# Fitting a minibinder to a mixed polar and nonpolar surface

A surface that mixes nonpolar patches with charged side chains sets a binder two chemical tasks. It must cover the exposed hydrocarbon, and it must accommodate nearby charges that would otherwise be surrounded by water. The site considered here, on a restriction endonuclease from *Streptomyces lonarensis*, poses this problem to a helical minibinder of 64 residues. The structures and binding outcomes that follow are all computational predictions, not measurements.

Target sequence: MSPTAFEEACAELLVRDGFLDVRRVGGSGDLAADVLARDGEGRRVVVQCKRYLSPVGSGHLQRFNGTAVPEHGADLAVMVGLSGFTAPARAFAARHGIALVGDEELARWAVGTPLRAVLARPPDGGG

Starting binder sequence: MLKRLYRKIRRELKKRAKTPRGKRILKKADKLYEEIRAEFPNADDSDEARDLFFRGILELGRAN

In silico complex, binder last:
């Protein structure tokens, strides 16, 4: 099994959703980015994918925050966590403008909801 | 962890299971889950099993 199957799946979902110039970043992975893309306005989207068995902690968000802009020029930094994120990680991401796709969001994304809609959090106030 | 991913995806597929296509996809997702569990002795702790399941779900959506 390819060690990059999860990253490839996320790239395919971005392509499905109409993102442009979608490419996987090869190499060691030390630069904390796995997929690069552009949105319909040409803005840079930088995605890191975490396949951890447990929720992603704030330390990983801190490292991603330190590389997404200076190394990759991100206009939108997205972290995908297969098993979700801890509350401190969510708080850090909210303060620093990092978009999160946790286990709940990933389920919606995988079955057909476009990433833009997943990240916009449908207004459920009438719910 | 495979079980947790399956439950969340299944819940979302149930929301879409009002059409014959949606019902067919849900049934195939359940079958895929059971097949993976049968093939991996420790499927819930296997990254490989989780990746295989996730990719299979994407293929089901594509194969309509």
């Amino acid at each position: 099994m390819s060690p990059t199957a999860f990253e490839e799946a996320c790239a395919e979902l971005l392509v499905r959703d109409g993102f442009l110039d979608v490419r996987r970043v090869g190499g060691s992975g030390d630069l904390a980015a796995d997929v690069l893309a552009r949105d319909g306005e040409g803005r840079r989207v930088v995605v890191q994918c975490k396949r951890y068995l447990s929720p992603v902690g704030s330390g990983h968000l801190q490292r991603f925050n330190g590389t997404a802009v200076p190394e990759h020029g991100a206009d939108l930094a997205v972290m995908v966590g297969l098993s979700g994120f801890t509350a401190p990680a969510r708080a850090f991401a909210a303060r620093h403008g990092i978009a999160l796709v946790g286990d709940e969001e990933l389920a919606r994304w995988a079955v057909g909801t476009p990433l833009r809609a997943v990240l916009a959090r449908p207004p459920d106030g009438g719910g | 962890m495979l079980k947790r991913l399956y439950r969340k995806i299944r819940r979302e597929l149930k929301k879409r299971a009002k059409t014959p296509r949606g019902k067919r996809i849900l049934k195939k997702a359940d079958k895929l889950y059971e097949e993976i569990r049968a093939e991996f002795p420790n499927a819930d702790d296997s990254d490989e099993a989780r990746d295989l399941f996730f990719r299979g779900i994407l293929e089901l959506g594509r194969a309509n």

In the starting model, binder helix 1 lies along the target helix running from Asp103 to Val111. Binder helix 3 covers the target's Phe6, Ala9, Leu13, Leu106 and Ala110 and extends toward the loop carrying Arg51. Each step changes the baseline, meaning the best design so far, and is judged against it. Substitutions always refer to the binder.

## Step 1: E12D

Replacing Glu12 in helix 1 with aspartate is strongly disfavored by the calculation. The glutamate rests against the target's Ala107, Arg108 and Val111, whereas the variant cannot be placed on the target with confidence. Aspartate keeps the charge but is one methylene shorter, which suggests that reach matters here.

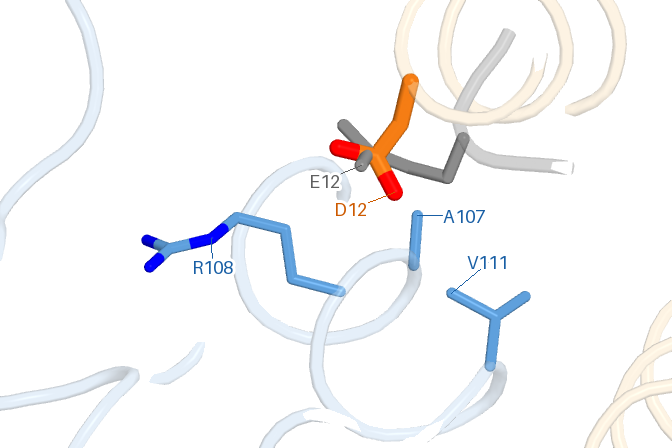
E12D beside target Ala107, Arg108 and Val111, with the old side chain in gray, the new one in orange and target residues in blue. These views use one predicted model apiece and draw its polar contacts as dashes; some don't hold up in repeat predictions, and the text doesn't count them.

## Step 2: E12L

Leucine at the same position is expected to hurt badly. Again, no reliable binding arrangement emerges. A nonpolar side chain might seem suited to the target's Ala107 and Val111, but it offers no negative charge to neighboring Arg108, which may be part of the cost.

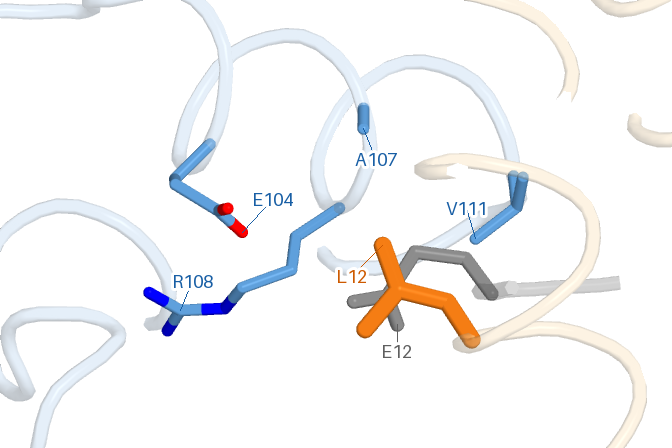
E12L with target Glu104, Ala107, Arg108 and Val111.

## Step 3: L58V

The calculation favors valine in place of Leu58 in helix 3. Leucine touches the target's Ala9, Leu13 and Ala110, while valine keeps only the contact with Leu13. The reduced contact does not itself explain the gain, though a smaller side chain may let the helix settle more comfortably. L58V joins the baseline.

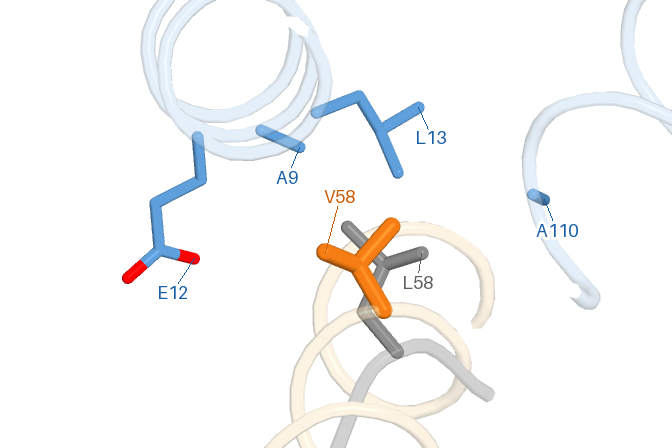
L58V among target Ala9, Glu12, Leu13 and Ala110.

## Step 4: I57E

Changing Ile57 in helix 3 to glutamate is expected to hurt. The isoleucine only grazes the target's Ala110. The glutamate finds no lasting partner, and the binder sits differently on the target. A charge beside this nonpolar patch may be hard to accommodate.

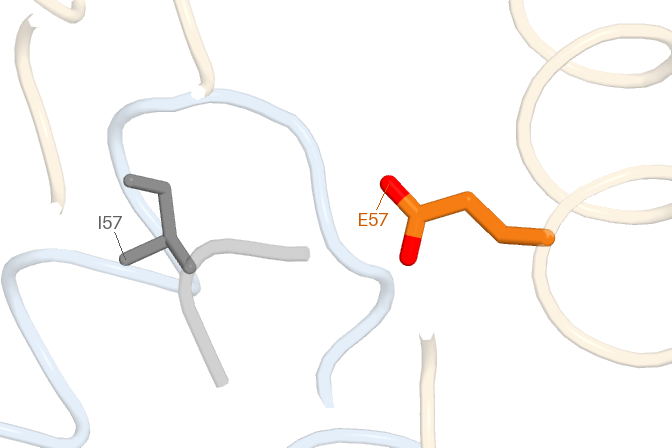
I57E, with the old binder superimposed on the new pose and no target residue near enough to draw.

## Step 5: L13Y

Tyrosine in place of the binder's Leu13, in helix 1, is disfavored. Both side chains lean on the target's Val111, but elsewhere binder Met1 loses touch with target Leu53. The bulkier ring may nudge the helix without adding useful packing.

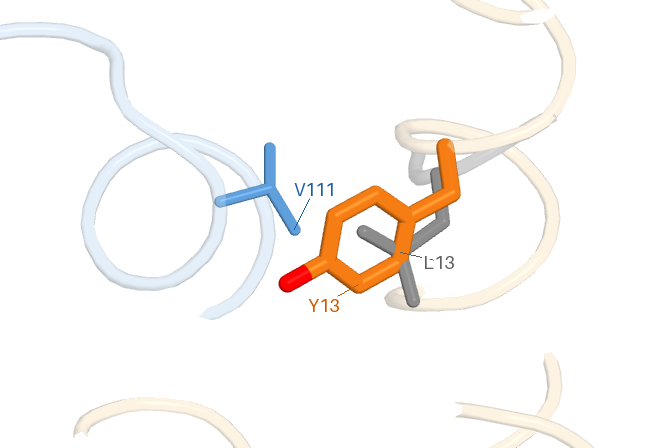
L13Y against target Val111.

## Step 6: E59K

Reversing the charge of Glu59 in helix 3 is expected to hurt. The glutamate lies close to the like charge of the target's Glu12, and lysine turns that encounter into a salt bridge. Binder Phe54 also gains contact with target Cys10. These apparently attractive changes leave the outcome unexplained, so a new ion pair is no guarantee of a better design.

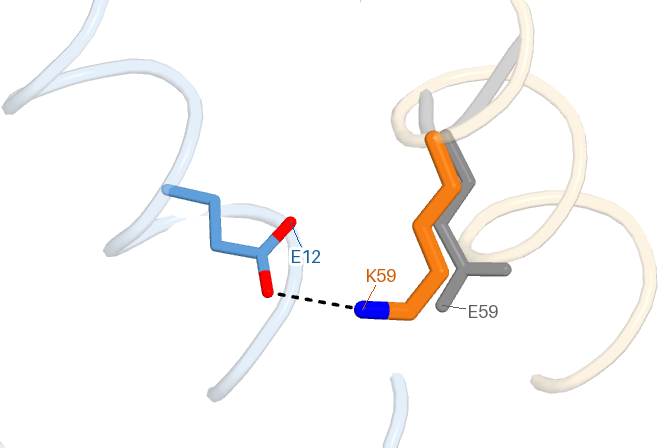
E59K near target Glu12.

## Step 7: F54R/R55K

Together, these substitutions in helix 3 are strongly disfavored. In the baseline, Phe54 nestles among the target's Phe6, Ala9, Leu106 and Ala110, while Arg55 lies over Ala5 and Ala9 and pairs with Glu8. The variant has no dependable placement. Putting a charge into the phenylalanine's nonpolar seat is the likelier cause, although this step cannot separate the two changes.

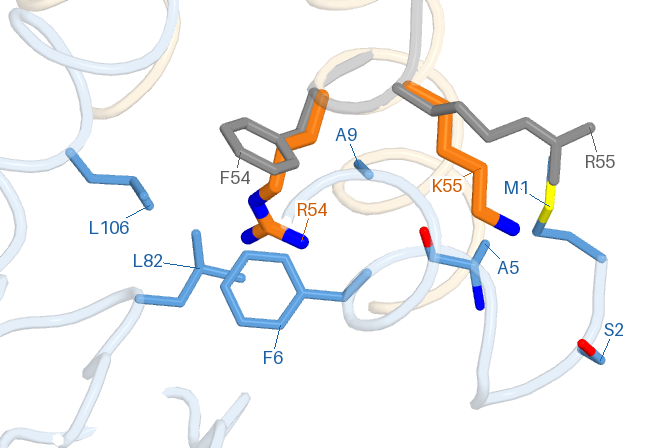
F54R/R55K superimposed on the earlier design's pose, with target Met1, Ser2, Ala5, Phe6, Ala9, Leu82 and Leu106.

## Step 8: E12D

On the baseline containing Val58, aspartate at position 12 again carries a large predicted penalty. This time the contacts can be read: the shorter side chain keeps the target's Val111 but loses Ala107 and Arg108. A new salt bridge from binder Arg55 to target Glu12 does not compensate. The result supports the inference that position 12 needs enough length to span this patch.

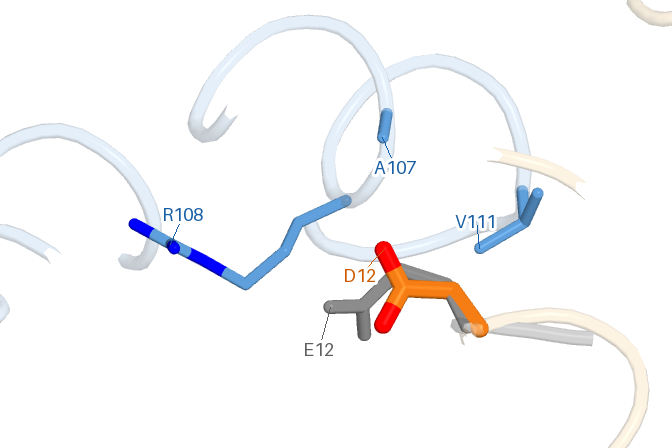
E12D with target Ala107, Arg108 and Val111.

## Step 9: E12R/E48W

Arginine at position 12, combined with tryptophan at position 48 in helix 3, is expected to hurt considerably. The arginine preserves the glutamate's packing and forms a salt bridge with the target's Glu104, but it brings a positive charge close to Arg108. Trp48 touches target Met1, where Glu48 has no persistent contact, and binder Lys8 stops packing against target Asp103. Repulsion from Arg108 is a plausible cost, but neither substitution is tested alone.

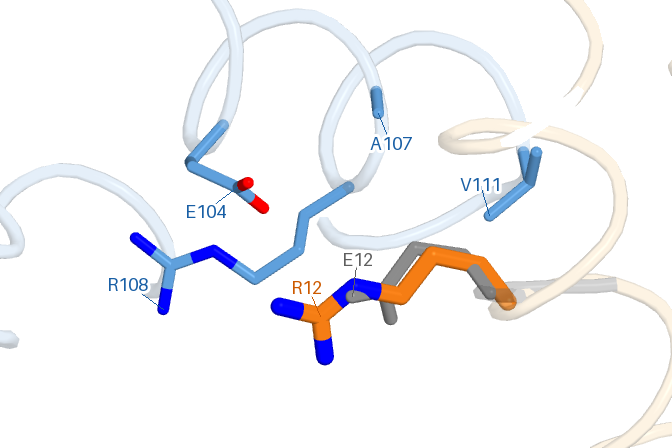
E12R with target Glu104, Ala107, Arg108 and Val111.

## Step 10: M1I/L13Y

The calculation strongly disfavors isoleucine at the binder's N-terminus together with tyrosine at position 13. Ile1 touches the target's Leu53 as methionine does, and Tyr13 still meets Val111, but binder Arg55 loses its salt bridge to target Glu8. L13Y is already disfavored alone. The larger penalty here suggests a further cost from M1I in this combination, which the local contacts do not explain.

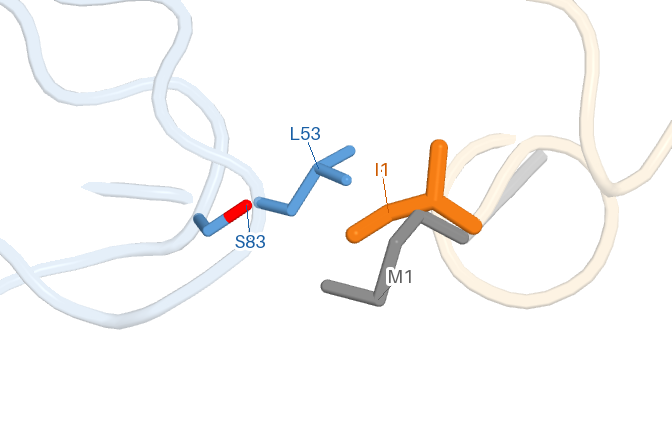
M1I near target Leu53 and Ser83.

## Step 11: R62H

Histidine in place of Arg62, near the end of helix 3, is expected to hurt. Arginine forms a salt bridge with the target's Glu12, whereas the shorter, mostly neutral histidine simply rests against target Glu12 and Arg16. Binder Ile57 gains packing on target Ala110, but this apparently does not offset the lost charge pairing.

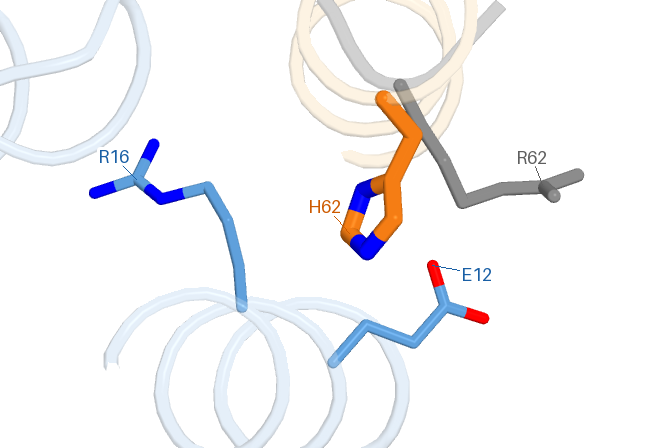
R62H beside target Glu12 and Arg16.

## Step 12: R16Y/R55L

Exchanging these two arginines for uncharged residues is heavily disfavored. The binder's Arg16, in helix 1, lies against the target's Val111 and Gly112 and hydrogen-bonds to Thr113, while Arg55 pairs with target Glu8. Without them, the calculation cannot settle on a trustworthy complex. Either polar anchor, or both, may be needed to hold the binder in position.

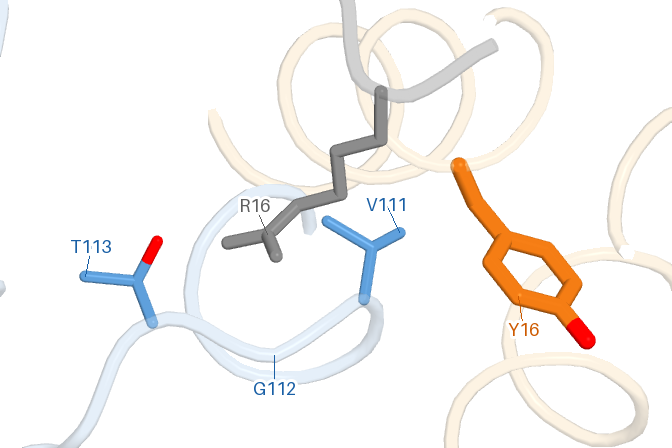
R16Y superimposed on the earlier design's pose, with target Val111, Gly112 and Thr113.

## Step 13: E12L

Leucine at position 12 is also disfavored on the Val58 baseline, though less severely than in step 2. It retains the contacts with the target's Ala107, Arg108 and Val111. Binder Ile9 even gains packing on Val111, and Ile57 on Ala110. Packing alone therefore seems insufficient. Taken together, the variants suggest that glutamate supplies both reach and a suitable charge near Arg108, although no salt bridge between them is modelled.

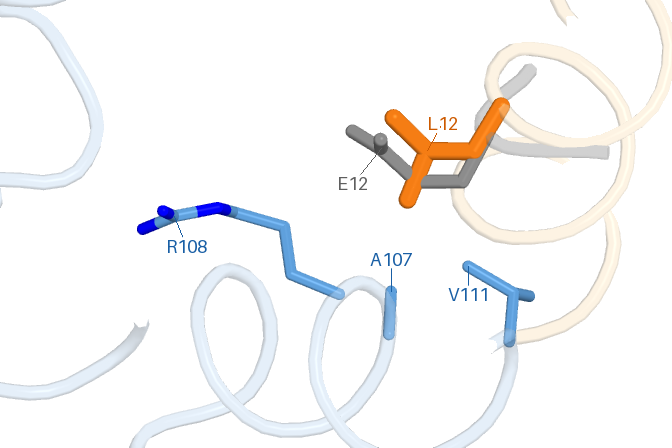
E12L against target Ala107, Arg108 and Val111.

## Step 14: D51E

Lengthening Asp51 in helix 3 to glutamate is expected to help. The aspartate forms a salt bridge with the target's Arg51. Glutamate keeps it, packs against target Phe6 and Arg51, and accepts a hydrogen bond from the backbone of Ala5.

Next door, binder Arg50 is no longer close to the like charge of target Arg51. It now hydrogen-bonds to the target's Tyr52 backbone and Ser83 and packs on Leu53. The extra methylene appears to let one carboxylate serve both a charged partner and the exposed backbone at the start of a helix. D51E is carried forward.

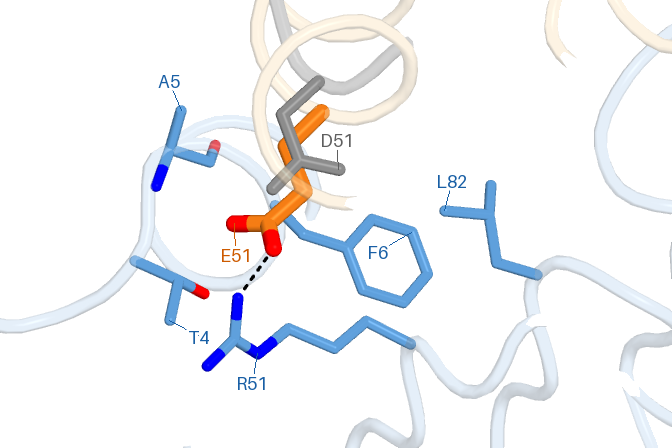
D51E among target Thr4, Ala5, Phe6, Arg51 and Leu82.

## Step 15: R37K

The calculation is essentially indifferent to lysine in place of Arg37. This position lies in helix 2, and neither side chain maintains contact with the target. A salt bridge between binder Arg62 and target Glu12 reappears without a clear predicted benefit. The baseline keeps Arg37.

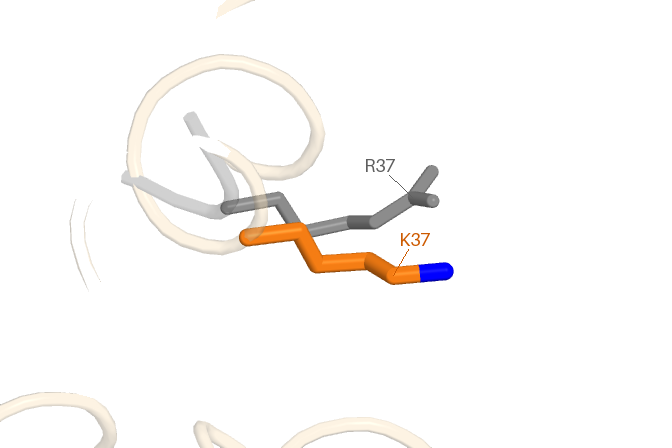
R37K, with no target residue near enough to draw.

## Step 16: D47E/R55K

This pair of substitutions in helix 3 is favored by the calculation. Asp47 only packs on the target's Leu53, while the longer Glu47 also reaches Arg51 to form a salt bridge. Lys55 preserves the arginine's contacts with target Ala5, Ala9 and Glu8, adds packing on Glu8, and pairs with target Glu12 as well.

Both changes plausibly improve charge complementarity, so neither can take sole credit. Lysine's acceptability here also points toward F54R as the main difficulty in step 7. Both substitutions enter the baseline.

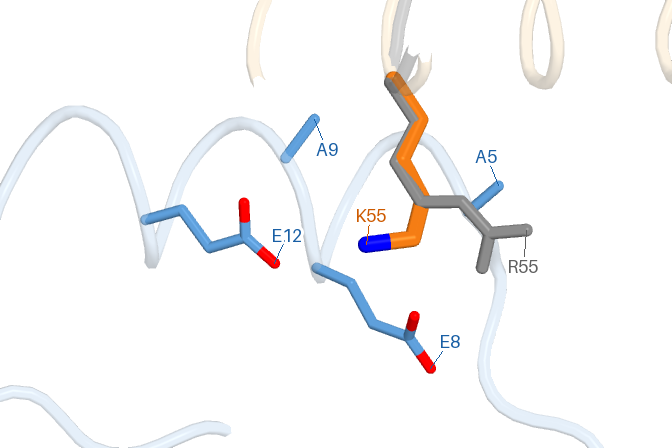
R55K with target Ala5, Glu8, Ala9 and Glu12.

## Step 17: R50Q

Glutamine at position 50 in helix 3 leaves predicted binding about the same. Arg50 hydrogen-bonds to the backbone of the target's Arg51 and Tyr52 and to Ser83, and lies against Leu53 and Leu82. Glutamine retains only the Leu82 and Ser83 contacts. The others may contribute little net benefit, perhaps because they replace equally good interactions with water. Arg50 stays.

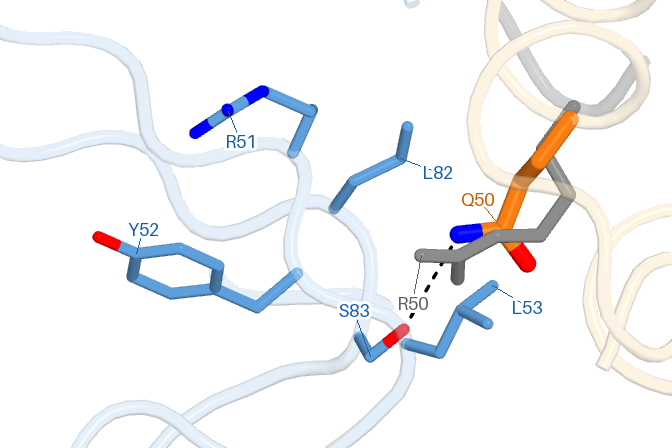
R50Q near target Arg51, Tyr52, Leu53, Leu82 and Ser83.

## Step 18: M1S

Serine in place of the binder's Met1 is expected neither to help nor to hurt. In this baseline the methionine no longer holds a steady contact with the target, and serine makes none either. The substitution is not retained.

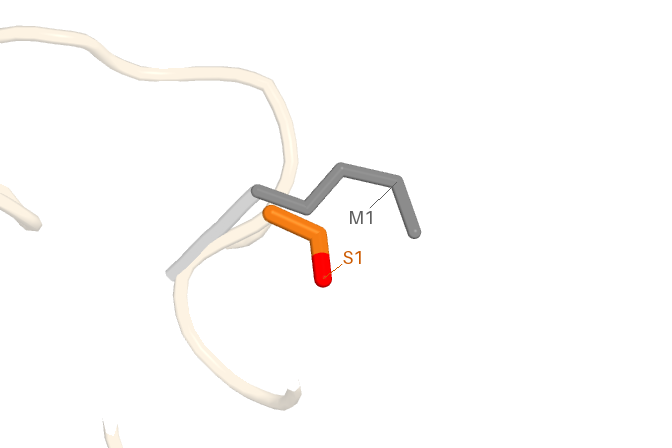
M1S, with no target residue near enough to draw.

## The resulting design

The best design combines D47E/D51E/R55K/L58V, all in helix 3. The calculation strongly favors it over the starting binder and models its interface with confidence.

Final binder sequence: MLKRLYRKIRRELKKRAKTPRGKRILKKADKLYEEIRAEFPNADDSEEARELFFKGIVELGRAN

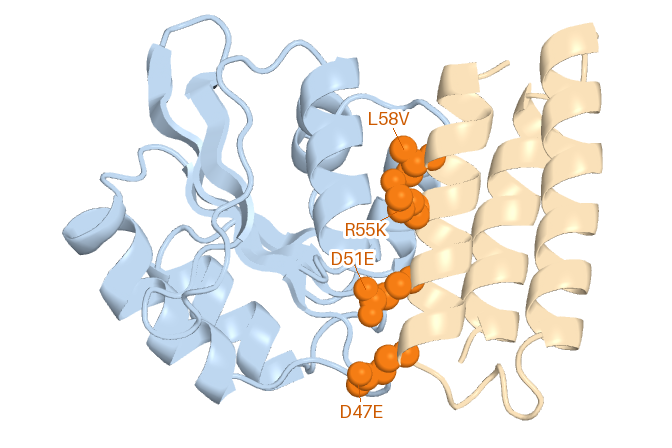
The final complex, with the target in pale blue, the binder in pale orange and the side chains that differ from the start as orange spheres.

## What this target asks of a binder

The predictions favor a nonpolar center bordered by well-placed charges. Binder Phe54 covers the target's Phe6, Ala9, Leu13, Leu106 and Ala110, with the compact Val58 beside it. Toward the target's Arg51, glutamates at binder positions 47 and 51 provide long acidic side chains, and Glu51 also hydrogen-bonds to the backbone of Ala5 and Phe6. Binder Lys55 meets the target's Glu8 and Glu12. Arginine is preferred to histidine at position 62, although its salt bridge is absent from the final model.

On helix 1, the clearest preference is for glutamate at position 12, spanning the target's Ala107, Arg108 and Val111. Leucine is favored over tyrosine at position 13, and binder Arg16 supplies hydrogen bonds to the target's Val111 backbone and Thr113. Binder Leu5 and Ile9 add nonpolar packing, while Lys8 and Arg11 face the acidic patch of target Asp103 and Glu104, though these four positions are untested.

The calculations argue against shortening or neutralizing binder Glu12, placing charge at position 57 and probably 54, or removing the positive charges at 16 and 55 together. Positions 1, 37 and 50 tolerate serine, lysine and glutamine, respectively. Added contacts alone are a poor guide: lysine at 59 gains a salt bridge and is disfavored, while valine at 58 gives up packing and is favored.